The target was a DUF995 domain-containing protein from Rhodobacterales, possibly a single domain of it. Its binding site spanned several strands and their adjoining loops, mixing aromatic, small and charged side chains.

Target sequence: MRTLAVVTLCLCTGMARAEAPLSAEAFDALTLGRTMTWAEFGQVYGVEQYLPDRRVRWTVLGDDCKTGHWYAEGPAICFLYDDRLDPVCWEITQSGTGLLARHTASPPDAAPVVIVETSEPMACFGPEVGA

Starting design, a 74-residue minibinder: MTLFDIKGLSRREKRRLGRKVVKALKEESGRDFDFKVNKKGDLFFYDAENGDYPYPPFTLTKSEYEFVQKVINQ

Structure prediction before any mutation:
């Protein structure tokens, strides 16, 4: 009566999304020239423009815009803003029509950030063009 | 950083609520958080170990998010 209930189930479920974190080149191709919202739990908290030479402009909605750049480090895409000495690093994967980002230091059960393109103009409180 | 949609409060009332939530989160989850009310009046929570930055490395877990919703709606 000992059945061979050897688990074949793992292979069927193991075909789910082993989406690798995006490389620098893939992230650049998906973001360059676009403005994208960053949202947690369905609420946009920030907007980022992706510029040539891996530069970015970022705002937490309702605050001044910050500029910086991004680079790949291992599996992560790291953002270093011009007013900071420490980067913020994310493992980013493609999911559906957008991107999912997990901060490298997040607890394993933290909800991912959802990144999607927007056509809405980015609002900043500081100068956006040389004045 | 996790935004909460809060209506009908002044900036001072939002700051008071922020302190209440941070204390409740510490008691419930054991994690230290801080908060910010931006110029537009939105209330954000983020992990305190990364200072007062608008670019926090940590997000709330789903259970922490649901707990904060309960505290805010009391």
């Amino acid at each position: 009566m000992r059945t061979l209930a050897v688990v074949t189930l793992c292979l069927c479920t193991g075909m789910a999304r082993a989406e690798a974190p995006l490389s620098a080149e893939a992230f650049d191709a998906l973001t360059l020239g676009r403005t994208m919202t960053w949202a947690e739990f369905g609420q946009v908290y920030g907007v980022e423009q992706y510029l040539p030479d891996r530069r970015v402009r970022w705002t937490v909605l309702g605050d001044d815009c910050k500029t910086g750049h991004w680079y790949a480090e291992g599996p992560a895409i790291c953002f270093l803003y011009d007013d900071r000495l420490d980067p913020v690093c994310w493992e980013i994967t493609q999911s559906g029509t957008g991107l999912l980002a997990r901060h490298t230091a997040s607890p394993p059960d933290a909800a991912p950030v959802v990144i999607v393109e927007t056509s809405e103009p980015m609002a900043c409180f500081g100068p956006e063009v040389g004045a | 950083m996790t935004l909460f949609d809060i209506k009908g409060l002044s900036r001072r009332e939002k700051r008071r609520l922020g302190r209440k939530v941070v204390k409740a989160l510490k008691e419930e989850s054991g994690r230290d958080f801080d908060f910010k009310v931006n110029k537009k009046g939105d209330l954000f929570f983020y992990d305190a170990e990364n200072g007062d930055y608008p670019y926090p490395p940590f997000t709330l877990t789903k259970s922490e998010y649901e707990f904060v919703q309960k505290v805010i709606n009391q």

All structures and binding effects described here were model predictions, not experimental findings. Each trial made substitutions in the incumbent, the best binder design so far, and was compared with it.

## Trial 1: position 55

Y to M at position 55 was predicted to be harmful. The tyrosine, in a binder loop, had rested against target W58, Y81 and K66, and without it the binder could not be placed reliably. A ring probably suited those aromatic neighbours better than a flexible chain.

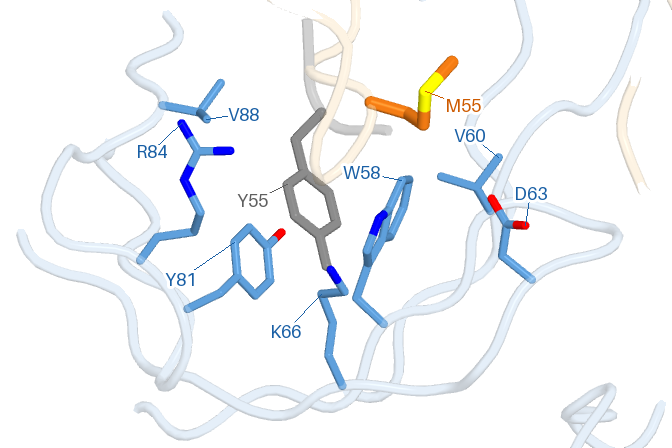
Y to M at position 55, with the old side chain gray, the new one orange, and target residues including W58, K66 and Y81 blue. Throughout, dashed lines are the polar contacts of just the one model drawn; the text counts only contacts that most of the models share.

## Trial 2: positions 58 and 59

F to I at position 58, with T to N at 59, was predicted to be harmless but brought no gain, so neither was kept. Binder position 58 lost its packing against target S106, while N59 left target E40 and hydrogen-bonded to S106. These loop changes may have offset each other.

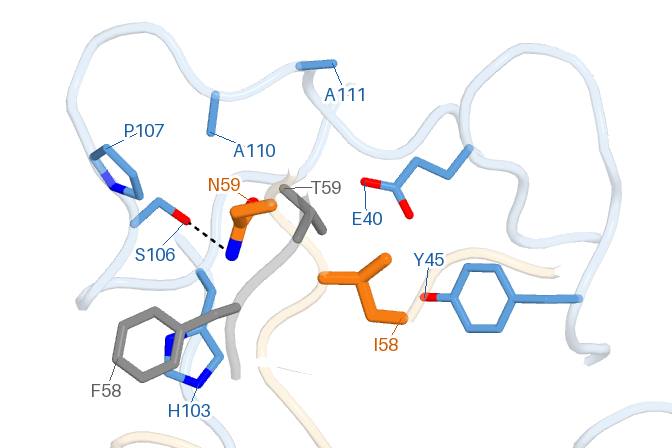
F to I at 58 and T to N at 59, with target E40 and S106.

## Trial 3: position 1

M to H at position 1 ranked about level with the incumbent and was not adopted. Methionine had touched target Y45 and V60, whereas histidine reached only Y45, suggesting that this V60 contact was dispensable.

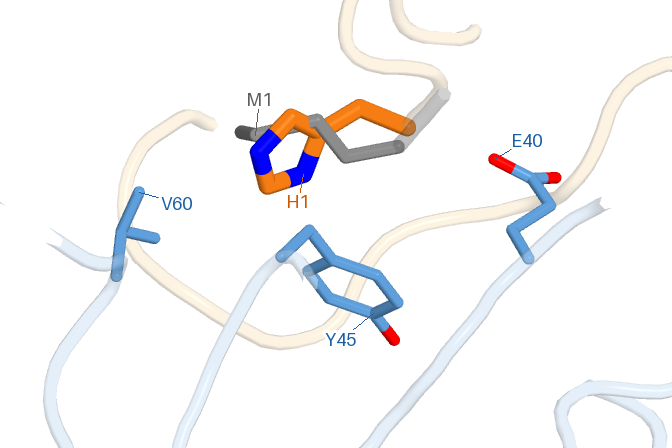
M to H at position 1, with target E40, Y45 and V60.

## Trial 4: positions 55 and 59

Pairing Y to M at position 55 with T to F at 59 ranked lower. Binder Y55 had met the target's aromatic patch and T59 had met target E40, but the variant had no dependable placement. Losing the tyrosine, already unfavourable alone, could have been enough.

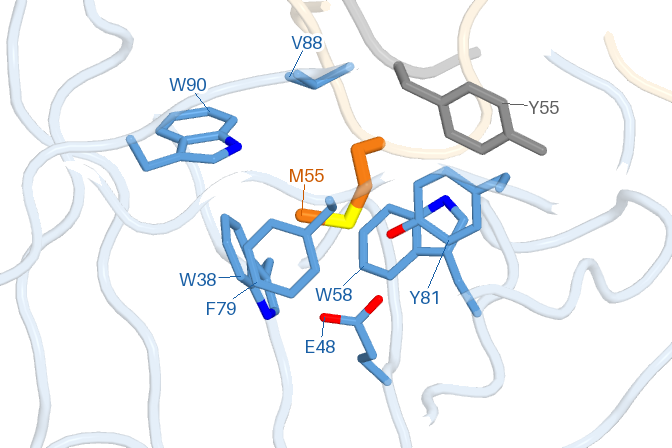
Y to M at position 55, with target W38, W58, Y81 and W90.

## Trial 5: position 65

With Y to M at position 65, the design was less likely to bind, by the model. This tyrosine in the binder's second helix had leaned on target F41. Its replacement left the binding arrangement uncertain, suggesting that contact between the rings mattered.

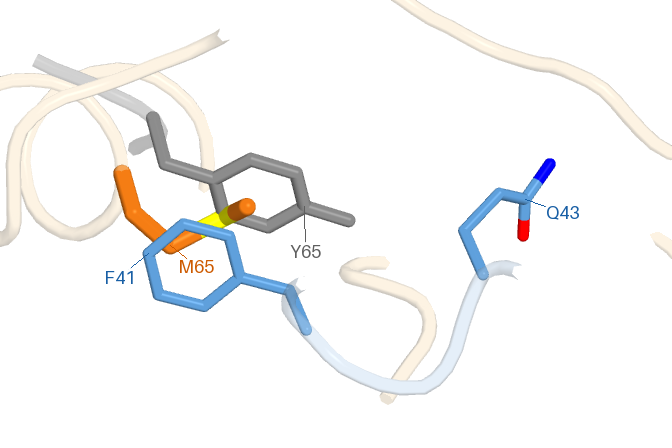
Y to M at position 65, with target F41 and Q43.

## Trial 6: positions 55, 58 and 59

Y to M at position 55, F to N at 58 and T to F at 59 were, by the model, probably harmful. The original loop residues had reached target Y81, S106 and E40, respectively. No trustworthy complex emerged, so the new side chains' contacts could not be assessed.

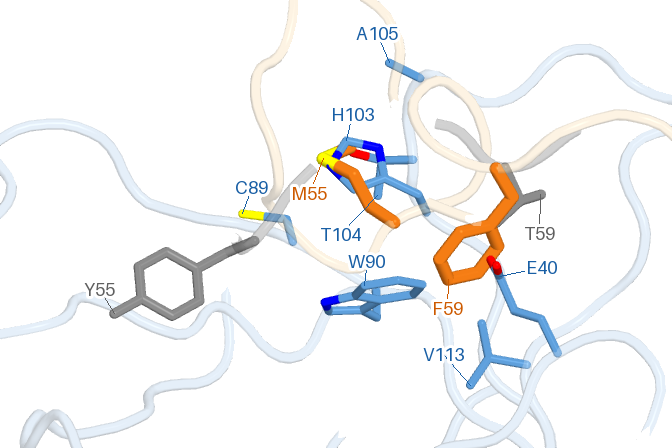
Y to M at 55 and T to F at 59, overlaid on the earlier design's pose, with target E40, W90 and H103.

## Trial 7: positions 1, 53 and 54

M to K at position 1, Y to Q at 53 and P to R at 54 together ranked lower. Binder M1 and P54 had covered target V60, while Y53 lay against target R84. The model could not settle on a placement. Added charge may have suited the nonpolar patch poorly, though no substitution was isolated.

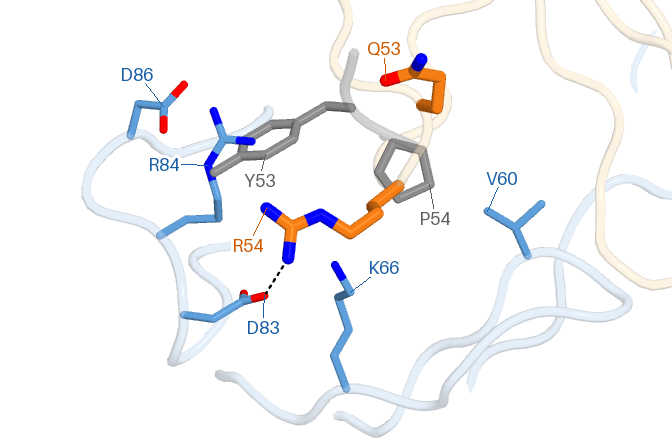
Y to Q at 53 and P to R at 54, with target V60, K66 and R84.

## Trial 8: position 58

F to L at position 58 was predicted to be helpful, and this variant replaced the starting design as incumbent. Phenylalanine had contacted target S106, whereas leucine also nestled against H103 and A105. The smaller hydrophobic side chain apparently fitted this surface better, even though binder Y55 lost contact with target W58.

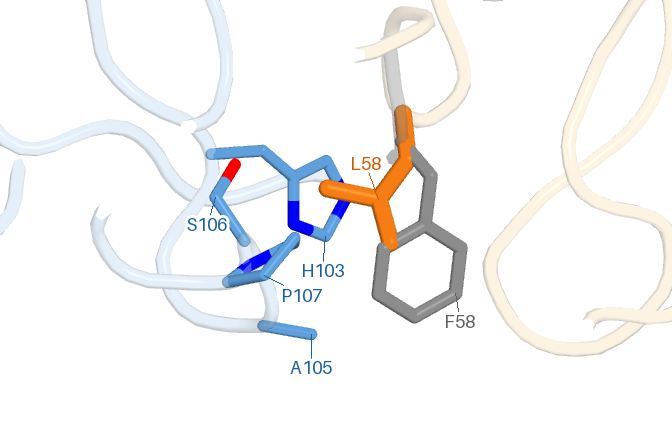
F to L at position 58, with target H103, A105 and S106.

## Trial 9: positions 40 and 54

K to H at position 40, with P to S at 54, made binding less likely, by the model. Binder position 40 only grazed the target either way. Proline had packed against target V60 and made a backbone hydrogen bond to W58, while serine held no lasting contact. Proline's rigidity may have kept the loop in place.

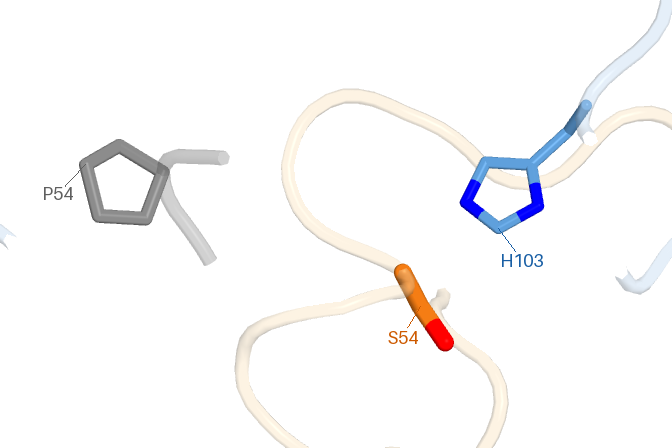
P to S at position 54, with the old binder overlaid on the new pose and target H103 shown.

## Trial 10: positions 40, 59 and 62

K to W at position 40, T to K at 59 and K to H at 62 ranked lower. The binder shifted and gained packing, including W40 against target F125 and H62 against target F41. However, binder T2 lost its hydrogen bonds to target E40, and position 59 lost its bond to target A111. New backbone bonds to E40 apparently did not compensate.

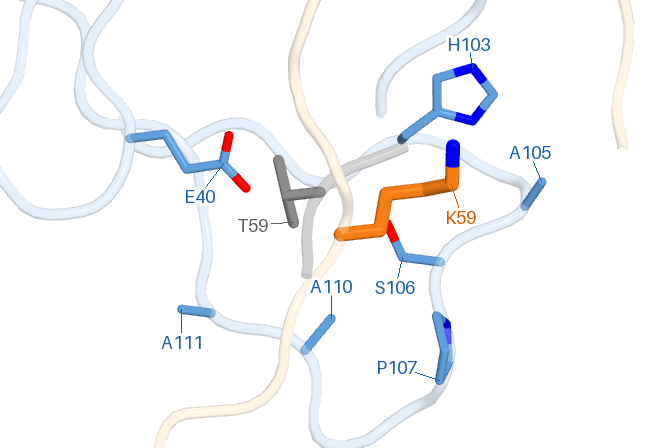
T to K at position 59, with target E40, H103 and S106.

## Trial 11: positions 5, 45 and 57

D to K at position 5, F to I at 45 and P to S at 57 ranked far higher, and all were carried forward. Binder positions 5 and 57 only brushed the target before and after, and strand position 45 made no stable contact. Binder L3 gained a backbone hydrogen bond to target Q43 as T2 lost one to target E40. These small changes did not explain so large a gain.

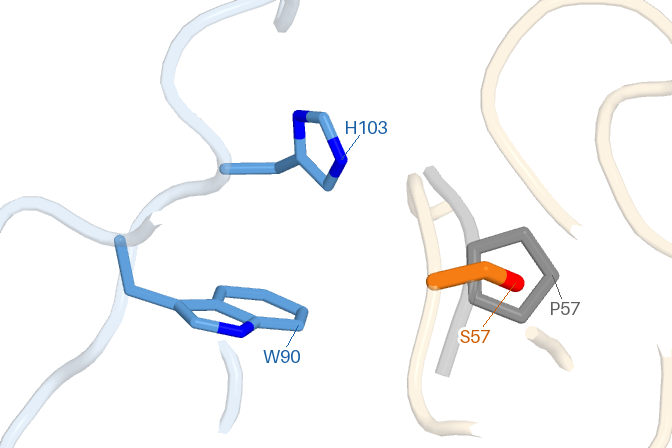
P to S at position 57, with target W90 and H103.

## Trial 12: positions 29, 56 and 59

S to F at position 29, P to A at 56 and T to S at 59 were predicted to be harmful. Binder position 29 stayed off the interface. Alanine kept proline's contacts with target W58 and W90 but lost W38 and Y81. Serine hydrogen-bonded to target E40 but lacked threonine's packing there and its bond to A111. Both smaller residues probably filled the site less well.

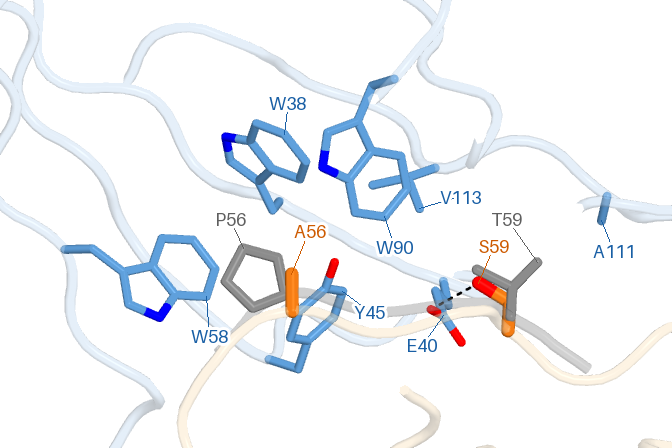
P to A at 56 and T to S at 59, with target W38, E40, W58 and W90.

## Trial 13: positions 52, 58 and 59

After D to P at position 52, L to F at 58 and T to F at 59, the design was far less likely to bind, by the model. The binder lost D52's salt bridge with target R84, L58's contact with target H103 and T59's hydrogen bond to target A111. Both phenylalanines found packing partners, but added bulk seemingly could not replace those interactions.

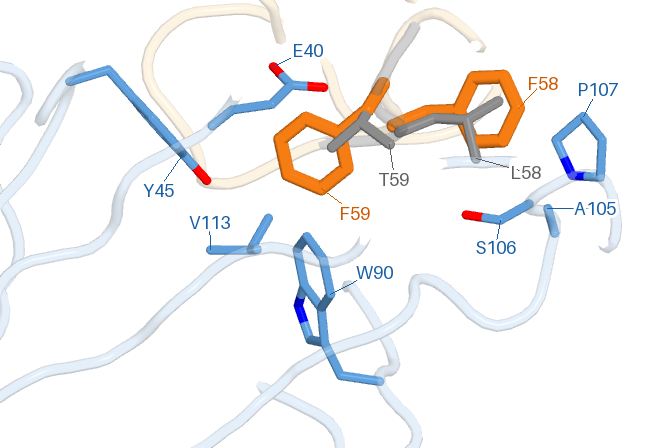
L to F at 58 and T to F at 59, with target E40, Y45 and S106.

## Trial 14: position 1

M to R at position 1 ranked far lower. Methionine had lain against target Y45 and V60, its backbone bonded to E40, but arginine yielded no credible complex. Since histidine had been tolerated and the lysine-containing variant ranked lower, a long, positively charged side chain seemed ill-suited here.

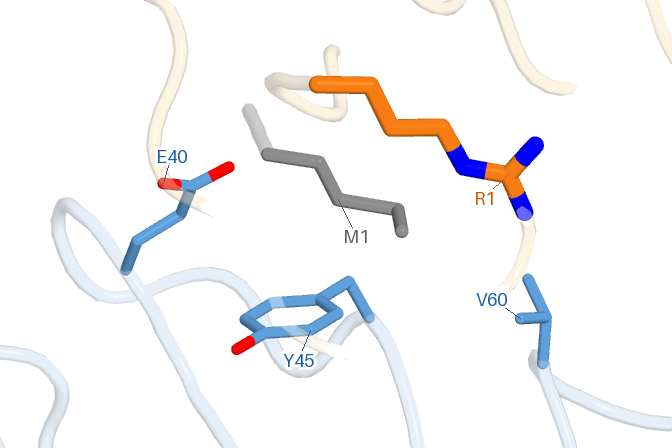
M to R at position 1, with target E40, Y45 and V60.

## Trial 15: positions 50, 53 and 58

N to L at position 50, Y to L at 53 and L to R at 58 were predicted to be very harmful. Binder L50 merely skimmed target R84. Lacking a hydroxyl, L53 lost the hydrogen bond to target D63, while R58 kept target H103 but lost S106. Either loss could have contributed, as could that of binder L3's bond to target Q43.

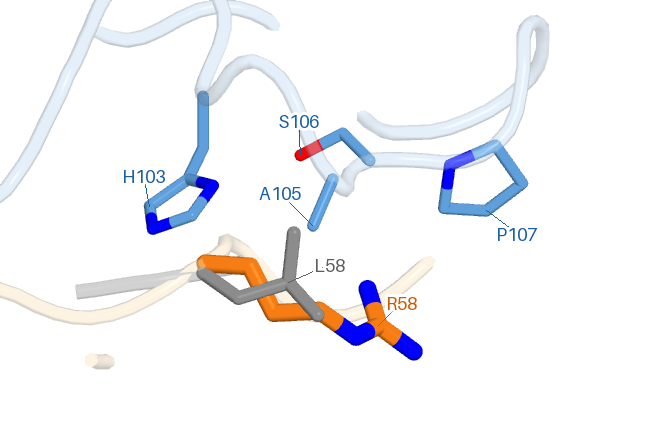
L to R at position 58, with target H103, A105 and S106.

## Trial 16: positions 50 and 58

N to Y at position 50, with L to M at 58, ranked higher and became the incumbent. Tyrosine packed against target H103 and A105, which asparagine had scarcely reached. Methionine retained target H103 and S106 and added A105. Fuller coverage of this patch plausibly helped, though neither substitution could be credited alone.

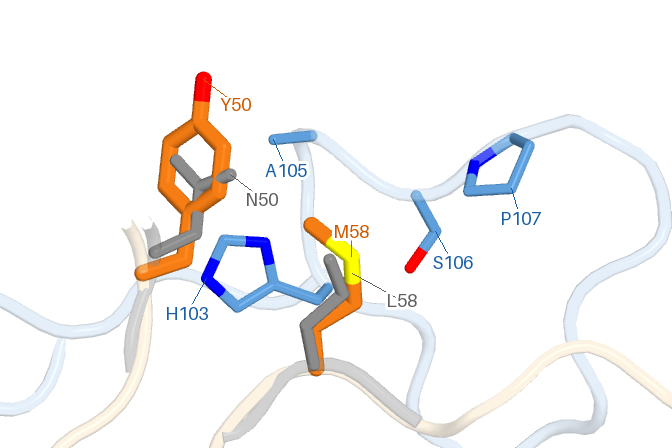
N to Y at 50 and L to M at 58, with target H103, A105 and S106.

## What the predictions favoured

The best design, from trial 16, ranked far higher than the start. It carried D to K at position 5, F to I at 45, N to Y at 50, P to S at 57 and F to M at 58.

Final sequence: MTLFKIKGLSRREKRRLGRKVVKALKEESGRDFDFKVNKKGDLFIYDAEYGDYPYPSMTLTKSEYEFVQKVINQ

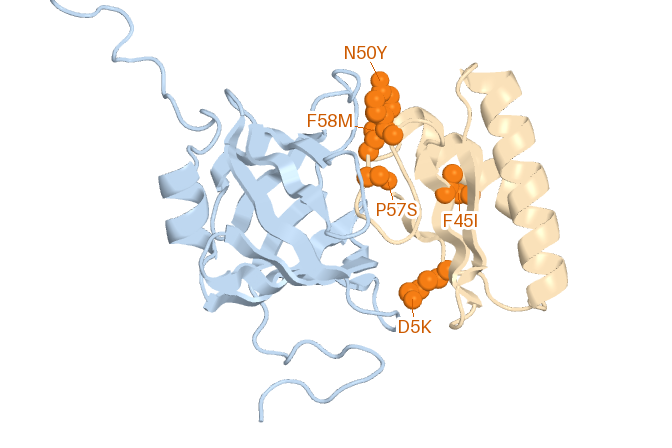
The final complex, with the target pale blue, the binder pale orange and side chains that differ from the start as orange spheres.

The predictions favoured an interface carried by the binder's loop at positions 50–59, supported by its first three residues and Y65. Single substitutions supported aromatic rings at 55, against target K66 and Y81, and at 65, against target F41. They also supported methionine or histidine at 1, against target Y45, and leucine over phenylalanine at 58, near target H103. Methionine at 58 did well alongside tyrosine at 50.

Combined substitutions suggested, less firmly, keeping the binder's prolines at 54 and 56, an acidic residue at 52 for target R84, tyrosine at 53 for target D63, and threonine at 59 for target E40 and A111. Binder K5, I45 and S57 were favoured as a group. The predictions disfavoured arginine at 1, methionine at 55 or 65, and combinations that traded hydrogen bonds or salt bridges for hydrophobic bulk.